Engineer: The target is a bacterial putative pre-16S rRNA nuclease: MRRLGIDFGDKRIGIAISDPTGLIATGIAMIGKGETFEPDIREIKRLIKKYDGVAEIVVGMPKTLAGKTGPQAEKVMAFIEALKNEFKLNIVAWDERLTTAEAERGLIEAGLSREKRKRVIDQSAAAVILQSYLDRKRKP

The starting binder is a nanobody: QLQLVESGGGLVQAGGSLRLSCTASGSAIFMGWFRQGPGKEREFVAVISVFFGTTTYVDSVKGRFTISRDNAKNTLYLQMNSLKSEDTAVYYCAALPIRYPKEMYWGKGTRVTVSS

Here is the predicted structure of the unmutated complex.
Amino acid sequence: MRRLGIDFGDKRIGIAISDPTGLIATGIAMIGKGETFEPDIREIKRLIKKYDGVAEIVVGMPKTLAGKTGPQAEKVMAFIEALKNEFKLNIVAWDERLTTAEAERGLIEAGLSREKRKRVIDQSAAAVILQSYLDRKRKP
Amino acid sequence: QLQLVESGGGLVQAGGSLRLSCTASGSAIFMGWFRQGPGKEREFVAVISVFFGTTTYVDSVKGRFTISRDNAKNTLYLQMNSLKSEDTAVYYCAALPIRYPKEMYWGKGTRVTVSS
């Protein structure tokens, strides 16, 4: 069964989906955020229907290394509650602190500028989050 | 591990064209081409976002080089047109894997020589 991955960013929402067996994540969309969650959730519903449903929705949780919540984490928690009210699916908050930092380090080592790194990270974050979740569940 | 194998390098006259290929053994979040000319440090040439196809080029090749990818073959291309002697370098394919993305993986390189 497919899983959906979500990166709820500042200005955009990244969406990734797995293959039907839940092994490989692929980035599929970047959604411009609405003023409320309702347009964002409507687009997520459309994408889920396009892929014939998902078993779980995985949402990246931006926490500090000390585990404290911040303003962005509070926005993400509110978004997760909105998803729970809208979907009868398991909604998983997934800690993204180390996975996103690892991708950034790789881009720095490749010599990409800060602007190019941000673009690649924004476009890749949902897929990296979902893949990290899939790999942990599978225990290679 | 992610493995990258380049091909397509060679000797070409100025103004000519060459197409480089790079086949990857696994999934990446981006792939790109870098080059190292004689006596120079390795420099960025072009990168493509795997999921969305967004491309970025170093200014010196913009309009002359085109990066592209065949998703089905997991193969990266660099079409190099209007080649100049300054383009002489070893060209490296590079990728950041989606799984455990802590470091770039690099091919062994393919040599391009542009003669006058």
């Amino acid at each position: 069964m497919r899983r959906l991955g979500i990166d709820f960013g500042d200005k955009r929402i990244g969406i990734a989906i797995s293959d039907p067996t839940g092994l490989i994540a692929t980035g599929i969309a970047m959604i411009g955020k609405g003023e409320t969650f309702e347009p964002d959730i409507r687009e997520i519903k459309r994408l889920i229907k396009k892929y014939d449903g998902v078993a779980e929705i995985v949402v990246g949780m931006p926490k500090t290394l000390a585990g404290k919540t911040g303003p962005q984490a509070e926005k993400v928690m509110a978004f997760i509650e909105a998803l729970k009210n809208e979907f009868k699916l398991n909604i998983v908050a997934w800690d993204e602190r180390l996975t996103t930092a690892e991708a950034e380090r790789g881009l720095i080592e490749a010599g990409l500028s800060r602007e190019k790194r941000k673009r690649v990270i924004d476009q890749s974050a949902a897929a990296v989050i979902l893949q990290s979740y899939l790999d942990r569940k599978r225990k290679p | 591990q992610l493995q990258l194998v380049e091909s397509g390098g060679g000797l070409v006259q100025a103004g000519g064209s060459l197409r480089l290929s790079c086949t990857a053994s696994g999934s990446a979040i981006f792939m790109g081409w870098f080059r190292q000319g004689p006596g120079k440090e390795r420099e960025f040439v072009a990168v493509i976002s795997v999921f969305f196809g967004t491309t970025t080029y170093v200014d010196s090749v913009k309009g002359r080089f085109t990066i592209s990818r065949d998703n089905a073959k997991n193969t990266l291309y660099l079409q190099m047109n209007s080649l100049k002697s300054e383009d002489t370098a070893v060209y490296y394919c590079a990728a950041l894997p989606i799984r455990y993305p802590k470091e770039m993986y690099w091919g062994k390189g393919t040599r391009v020589t542009v003669s006058s």

How does it sit?

Analyst: All structures and binding effects here are computed rather than measured, so they may be mistaken. Numbering is sequential along each chain, not by an antibody scheme. Binder I29, F30 and L96 lie against target helices carrying A103, L107, V120, S124 and V128. Binder F51 and F52 cover the target strand from T26 to M30, while binder S49, T54 and R99 make polar contacts.

Engineer: Take R99N. What does the arginine touch, and how does the mutant fare?

Analyst: Binder R99 hydrogen-bonds to the target's L23 backbone, rests against Q131 and forms a salt bridge with D135, with the like-charged R138 nearby. The mutant scores far below the parent and has no reliable placement. Asparagine probably lacks the reach and charge to link those sites.

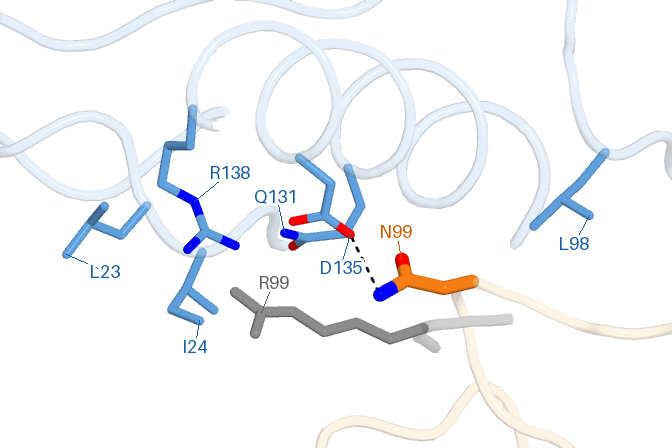
R99N near target L23, Q131 and D135, with the old side chain gray, the new one orange and target residues blue. Each close-up shows one of several predicted models, with close polar atoms joined by dashes; the text goes by what most predictions agree on, which may be fewer bonds.

Engineer: What about I29S, where the isoleucine lies against target S124 and V128?

Analyst: The modelled interaction gets much weaker. No dependable pose emerges, but a small polar serine would plausibly leave that patch of helix uncovered.

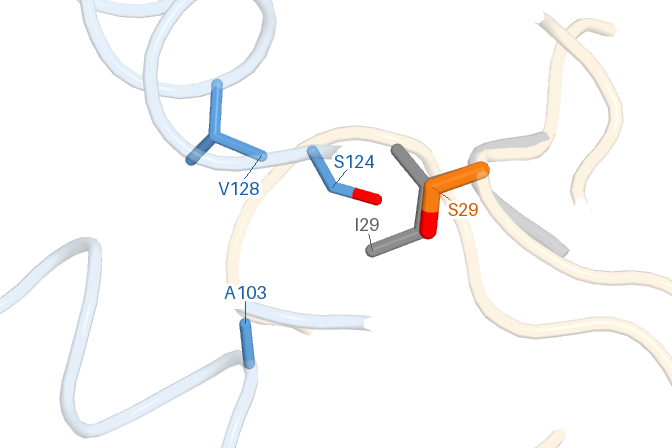
I29S laid onto the parent's pose, with target A103, S124 and V128.

Engineer: Binder L96 touches target A103 and L107. How does L96H do?

Analyst: It underperforms badly in silico, and its placement is uncertain. A rigid, polar imidazole may be a poor partner for those aliphatic side chains.

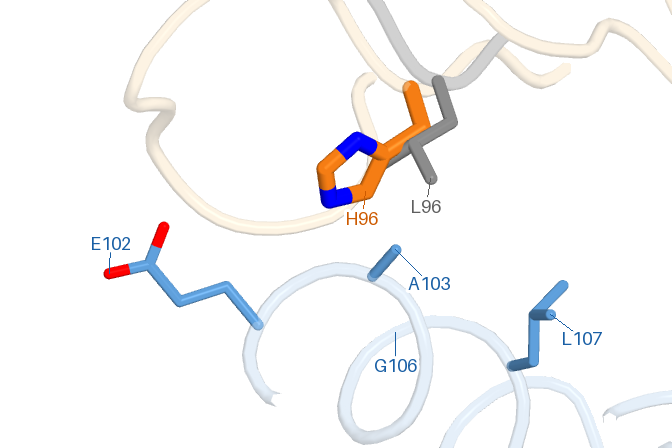
L96H beside target A103, G106 and L107.

Engineer: And K102Y, replacing the lysine that rests on target E102?

Analyst: That scores below the parent. The tyrosine's contacts can't be assigned with confidence, though losing a positive charge beside a glutamate could explain the drop.

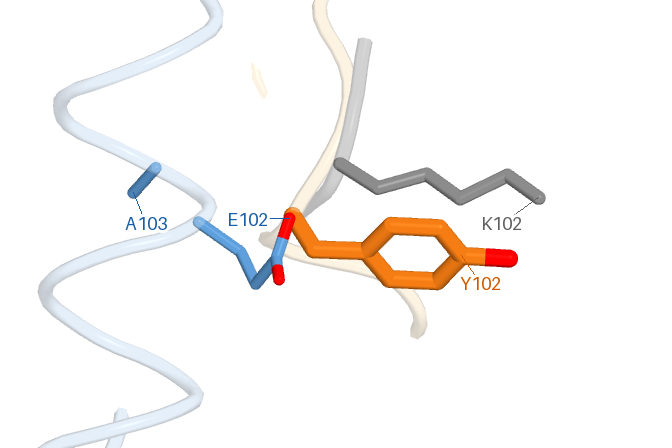
K102Y with target E102 and A103.

Engineer: Back to the leucine on target A103 and L107. What does L96M do?

Analyst: It is predicted to stabilize the complex, and this mutant becomes the parent. M96 touches target A103 and G106. Binder P101 also picks up target T99 and V128, and binder F44 reaches target L112. A flexible, unbranched hydrophobe may let the loop settle more closely against the helix.

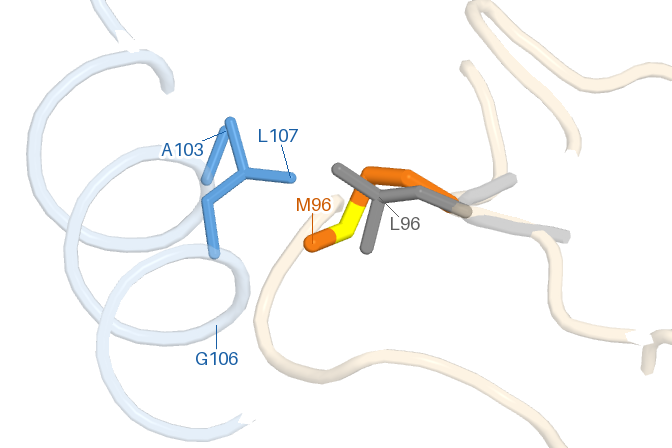
L96M with target A103, G106 and L107.

Engineer: Binder S49 hydrogen-bonds to target Q123. What happens with S49F?

Analyst: The modelled interaction gets weaker. The ring touches Q123 without the hydrogen bond, binder T54 loses target R119, and binder P101 loses target T99 and V128. The added bulk seems to push the surfaces out of register.

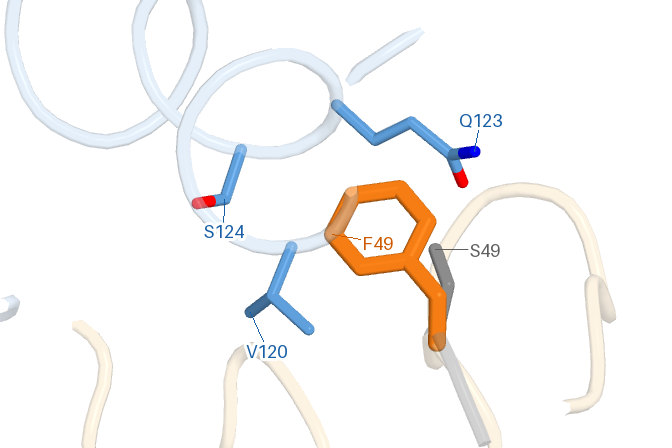
S49F near target V120, Q123 and S124.

Engineer: How about R99T, at the arginine spanning target L23, Q131 and D135?

Analyst: It falls far below the parent in the predictions, with no trustworthy pose. Like asparagine, threonine is short and neutral, so it presumably cannot replace those interactions.

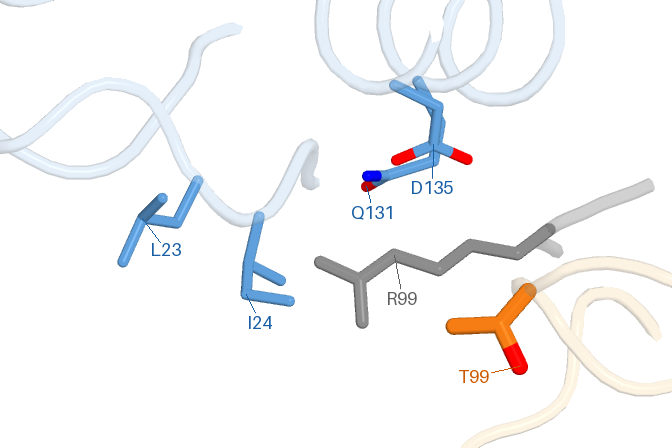
R99T with target L23, Q131 and D135.

Engineer: Binder F30 lies on target L107 and V120. What of F30D?

Analyst: That change is predicted to destabilize the complex severely. The binder's position is unresolved, but burying a carboxylate against leucine and valine would likely be costly.

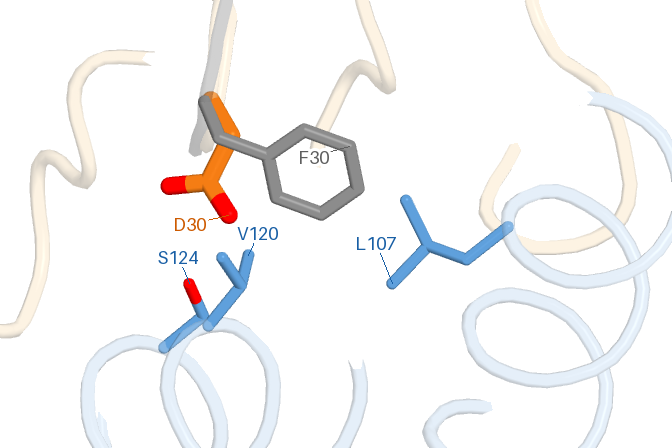
F30D laid onto the parent's pose, with target L107, V120 and S124.

Engineer: And S49T, at the serine bonded to target Q123?

Analyst: It outperforms the parent in silico and is carried forward with L96M. T49 keeps the hydrogen bond and adds close contact with target V120 and Q123, although binder P101 lets go of target T99. The extra methyl probably fills a space too small for phenylalanine.

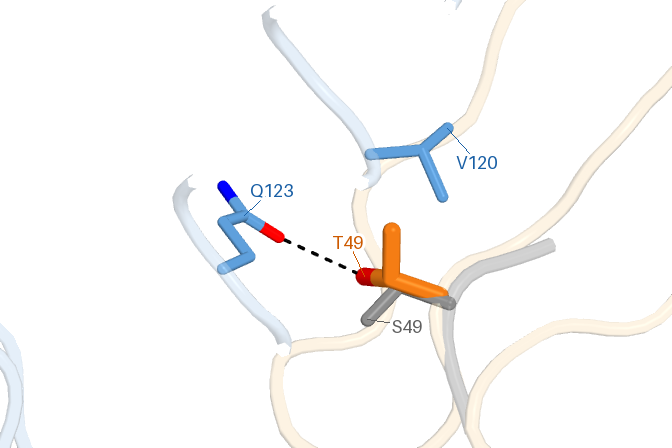
S49T beside target V120 and Q123.

Engineer: Binder T54 touches target R119 and hydrogen-bonds to Q123. What does T54V give?

Analyst: It scores about level with the parent, so threonine stays. Valine leans on target Q123, which loses its hydrogen bonds to binder positions 54 and 49. Meanwhile the backbone of binder T55 bonds to target R119, and binder M104 meets target G106. These gains may offset the losses, or the bonds to Q123 may contribute little.

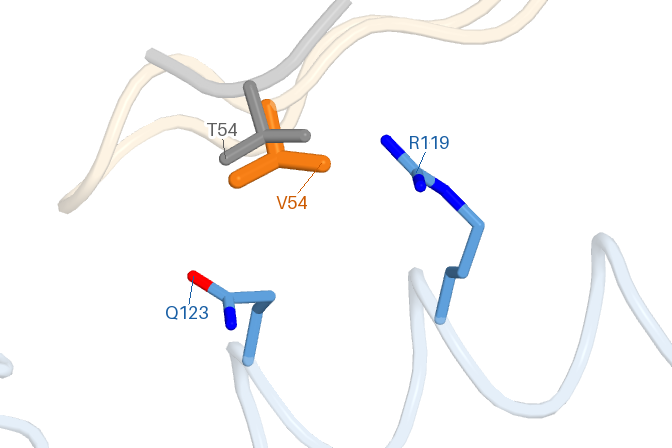
T54V with target R119 and Q123.

Engineer: What about I98Q? The isoleucine sits among target A25, A127 and Q131.

Analyst: The modelled interaction is essentially unchanged, and the parent keeps I98. Glutamine hydrogen-bonds to the target's A25 backbone and to Q131, while binder M104 gains target G106. Polar bonds apparently make up for the lost nonpolar contact.

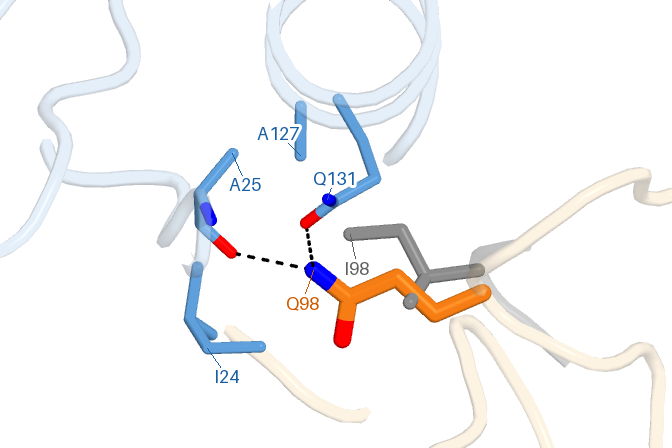
I98Q among target A25, A127 and Q131.

Engineer: How does R99A fare, replacing the arginine that engages target L23, Q131 and D135?

Analyst: It scores far below the parent. Alanine only grazes target Q131 and D135, and binder T49 loses its hydrogen bond to target Q123. A methyl group offers neither a salt bridge nor a hydrogen bond, which is the likely cause.

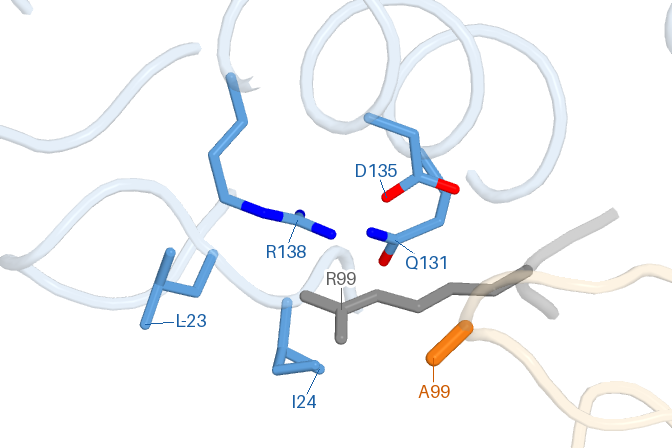
R99A near target L23, Q131, D135 and R138.

Engineer: Binder P101 rests on target A103, and their backbones share a hydrogen bond. What does P101S do?

Analyst: The mutant underperforms in silico. Serine makes no lasting contact with the target, although binder M96 gains target E102 and binder M104 gains target G106. Proline's ring may hold the loop in the shape that presents its backbone to the helix.

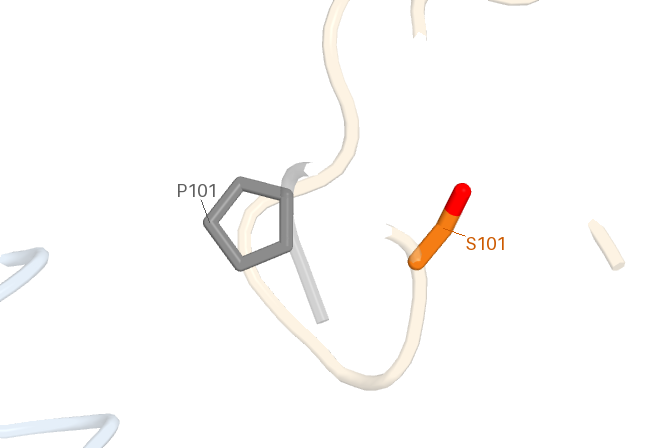
P101S, with the parent binder laid onto the mutant's pose.

Engineer: And F30V, at the phenylalanine on target L107 and V120?

Analyst: The modelled interaction gets much stronger, and F30V joins L96M and S49T in the parent. V30 touches only target V120, but binder M96 now reaches target L107 and binder P101 regains target T99, while binder F44 loses target L112. The smaller side chain probably makes room for the methionine while keeping the patch nonpolar, as aspartate would not.

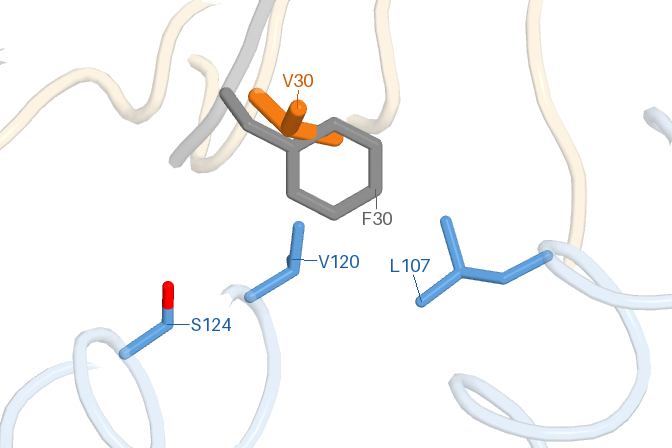
F30V with target L107, V120 and S124.

Engineer: Binder F51 covers target T26, G27, S124 and A127. How does F51M compare?

Analyst: It is predicted to destabilize the complex. Methionine keeps all those partners but S124. Binder F34 also loses target A110, though binder I29 gains target V120. A flat ring may fit between strand and helix better than a flexible chain.

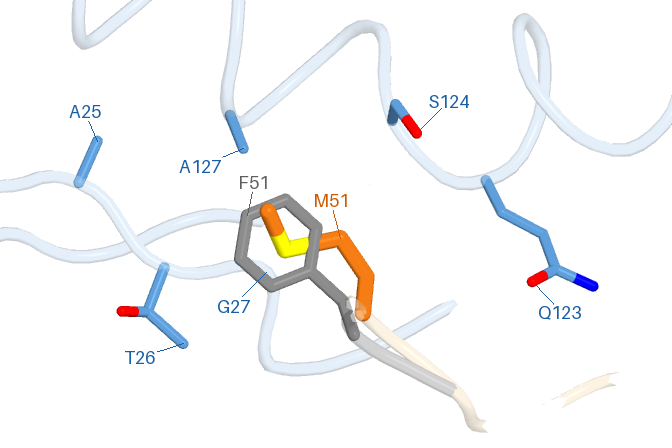
F51M among target T26, G27, S124 and A127.

Engineer: What about R99S, at the arginine contacting target L23, Q131 and D135?

Analyst: It scores below the parent. Serine hydrogen-bonds to target D135 but gives up the salt bridge and the link to L23. That bond may explain why the drop is milder than with asparagine, threonine or alanine, though the parent also differs.

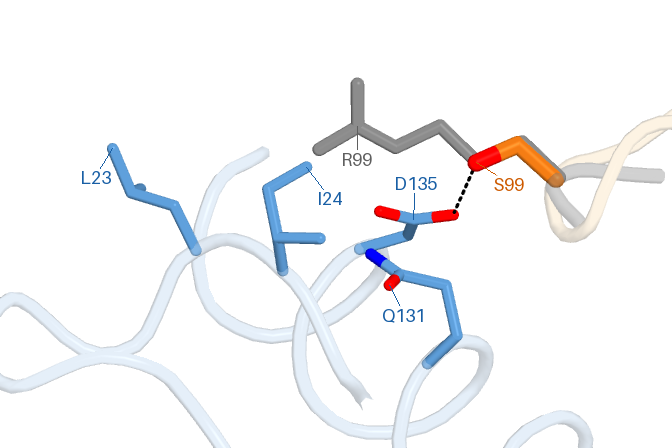
R99S with target L23, Q131 and D135.

Engineer: Binder M96 now lies along target A103, G106 and L107. What happens with M96T?

Analyst: The modelled interaction weakens sharply, leaving no well-defined pose. Threonine is short, branched and partly polar, so it probably cannot cover the helix as methionine or leucine does.

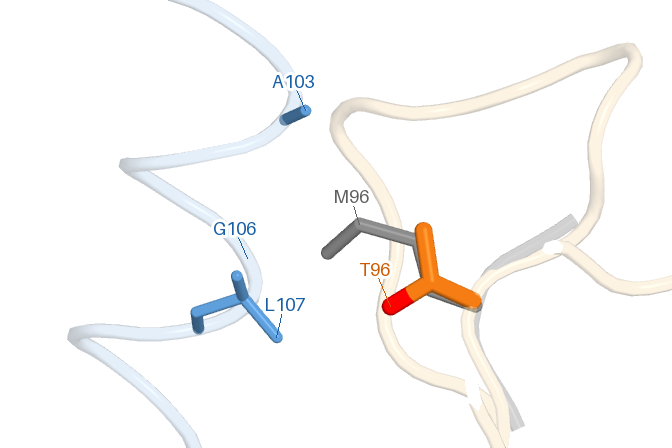
M96T beside target A103, G106 and L107.

Engineer: Which design ranks highest overall?

Analyst: The one carrying F30V, S49T and L96M, which scores far above the start and has a confidently predicted interface: QLQLVESGGGLVQAGGSLRLSCTASGSAIVMGWFRQGPGKEREFVAVITVFFGTTTYVDSVKGRFTISRDNAKNTLYLQMNSLKSEDTAVYYCAAMPIRYPKEMYWGKGTRVTVSS

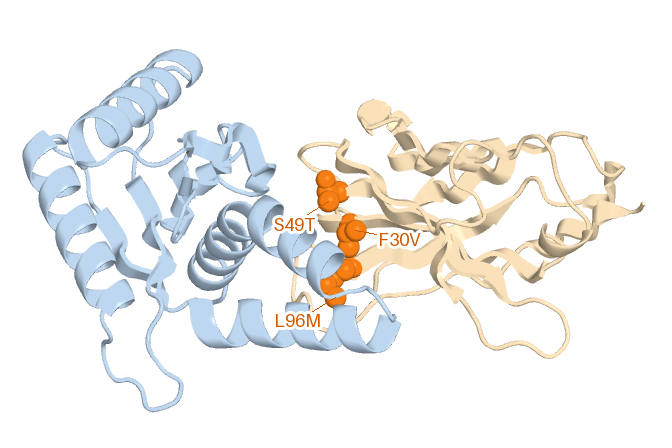
The whole final complex, with the target pale blue, the binder pale orange and the side chains of V30, T49 and M96 as orange spheres.

Engineer: So what does this target want from a binder?

Analyst: The predictions favor nonpolar side chains of well-matched size against the target's helices: isoleucine at binder position 29, a compact valine at 30 and a flexible methionine at 96. Beside target V120 and Q123, they prefer threonine at binder position 49. They also favor an aromatic ring at binder 51 over the strand, proline at 101, lysine over tyrosine at 102, and an arginine at 99 that reaches both target D135 and the L23 backbone. Binder positions 54 and 98 look more tolerant, accepting valine and glutamine respectively. The models disfavor the polar or charged replacements tried at binder 29, 30 and 96, a bulky ring at 30 or 49, and short neutral residues at 99.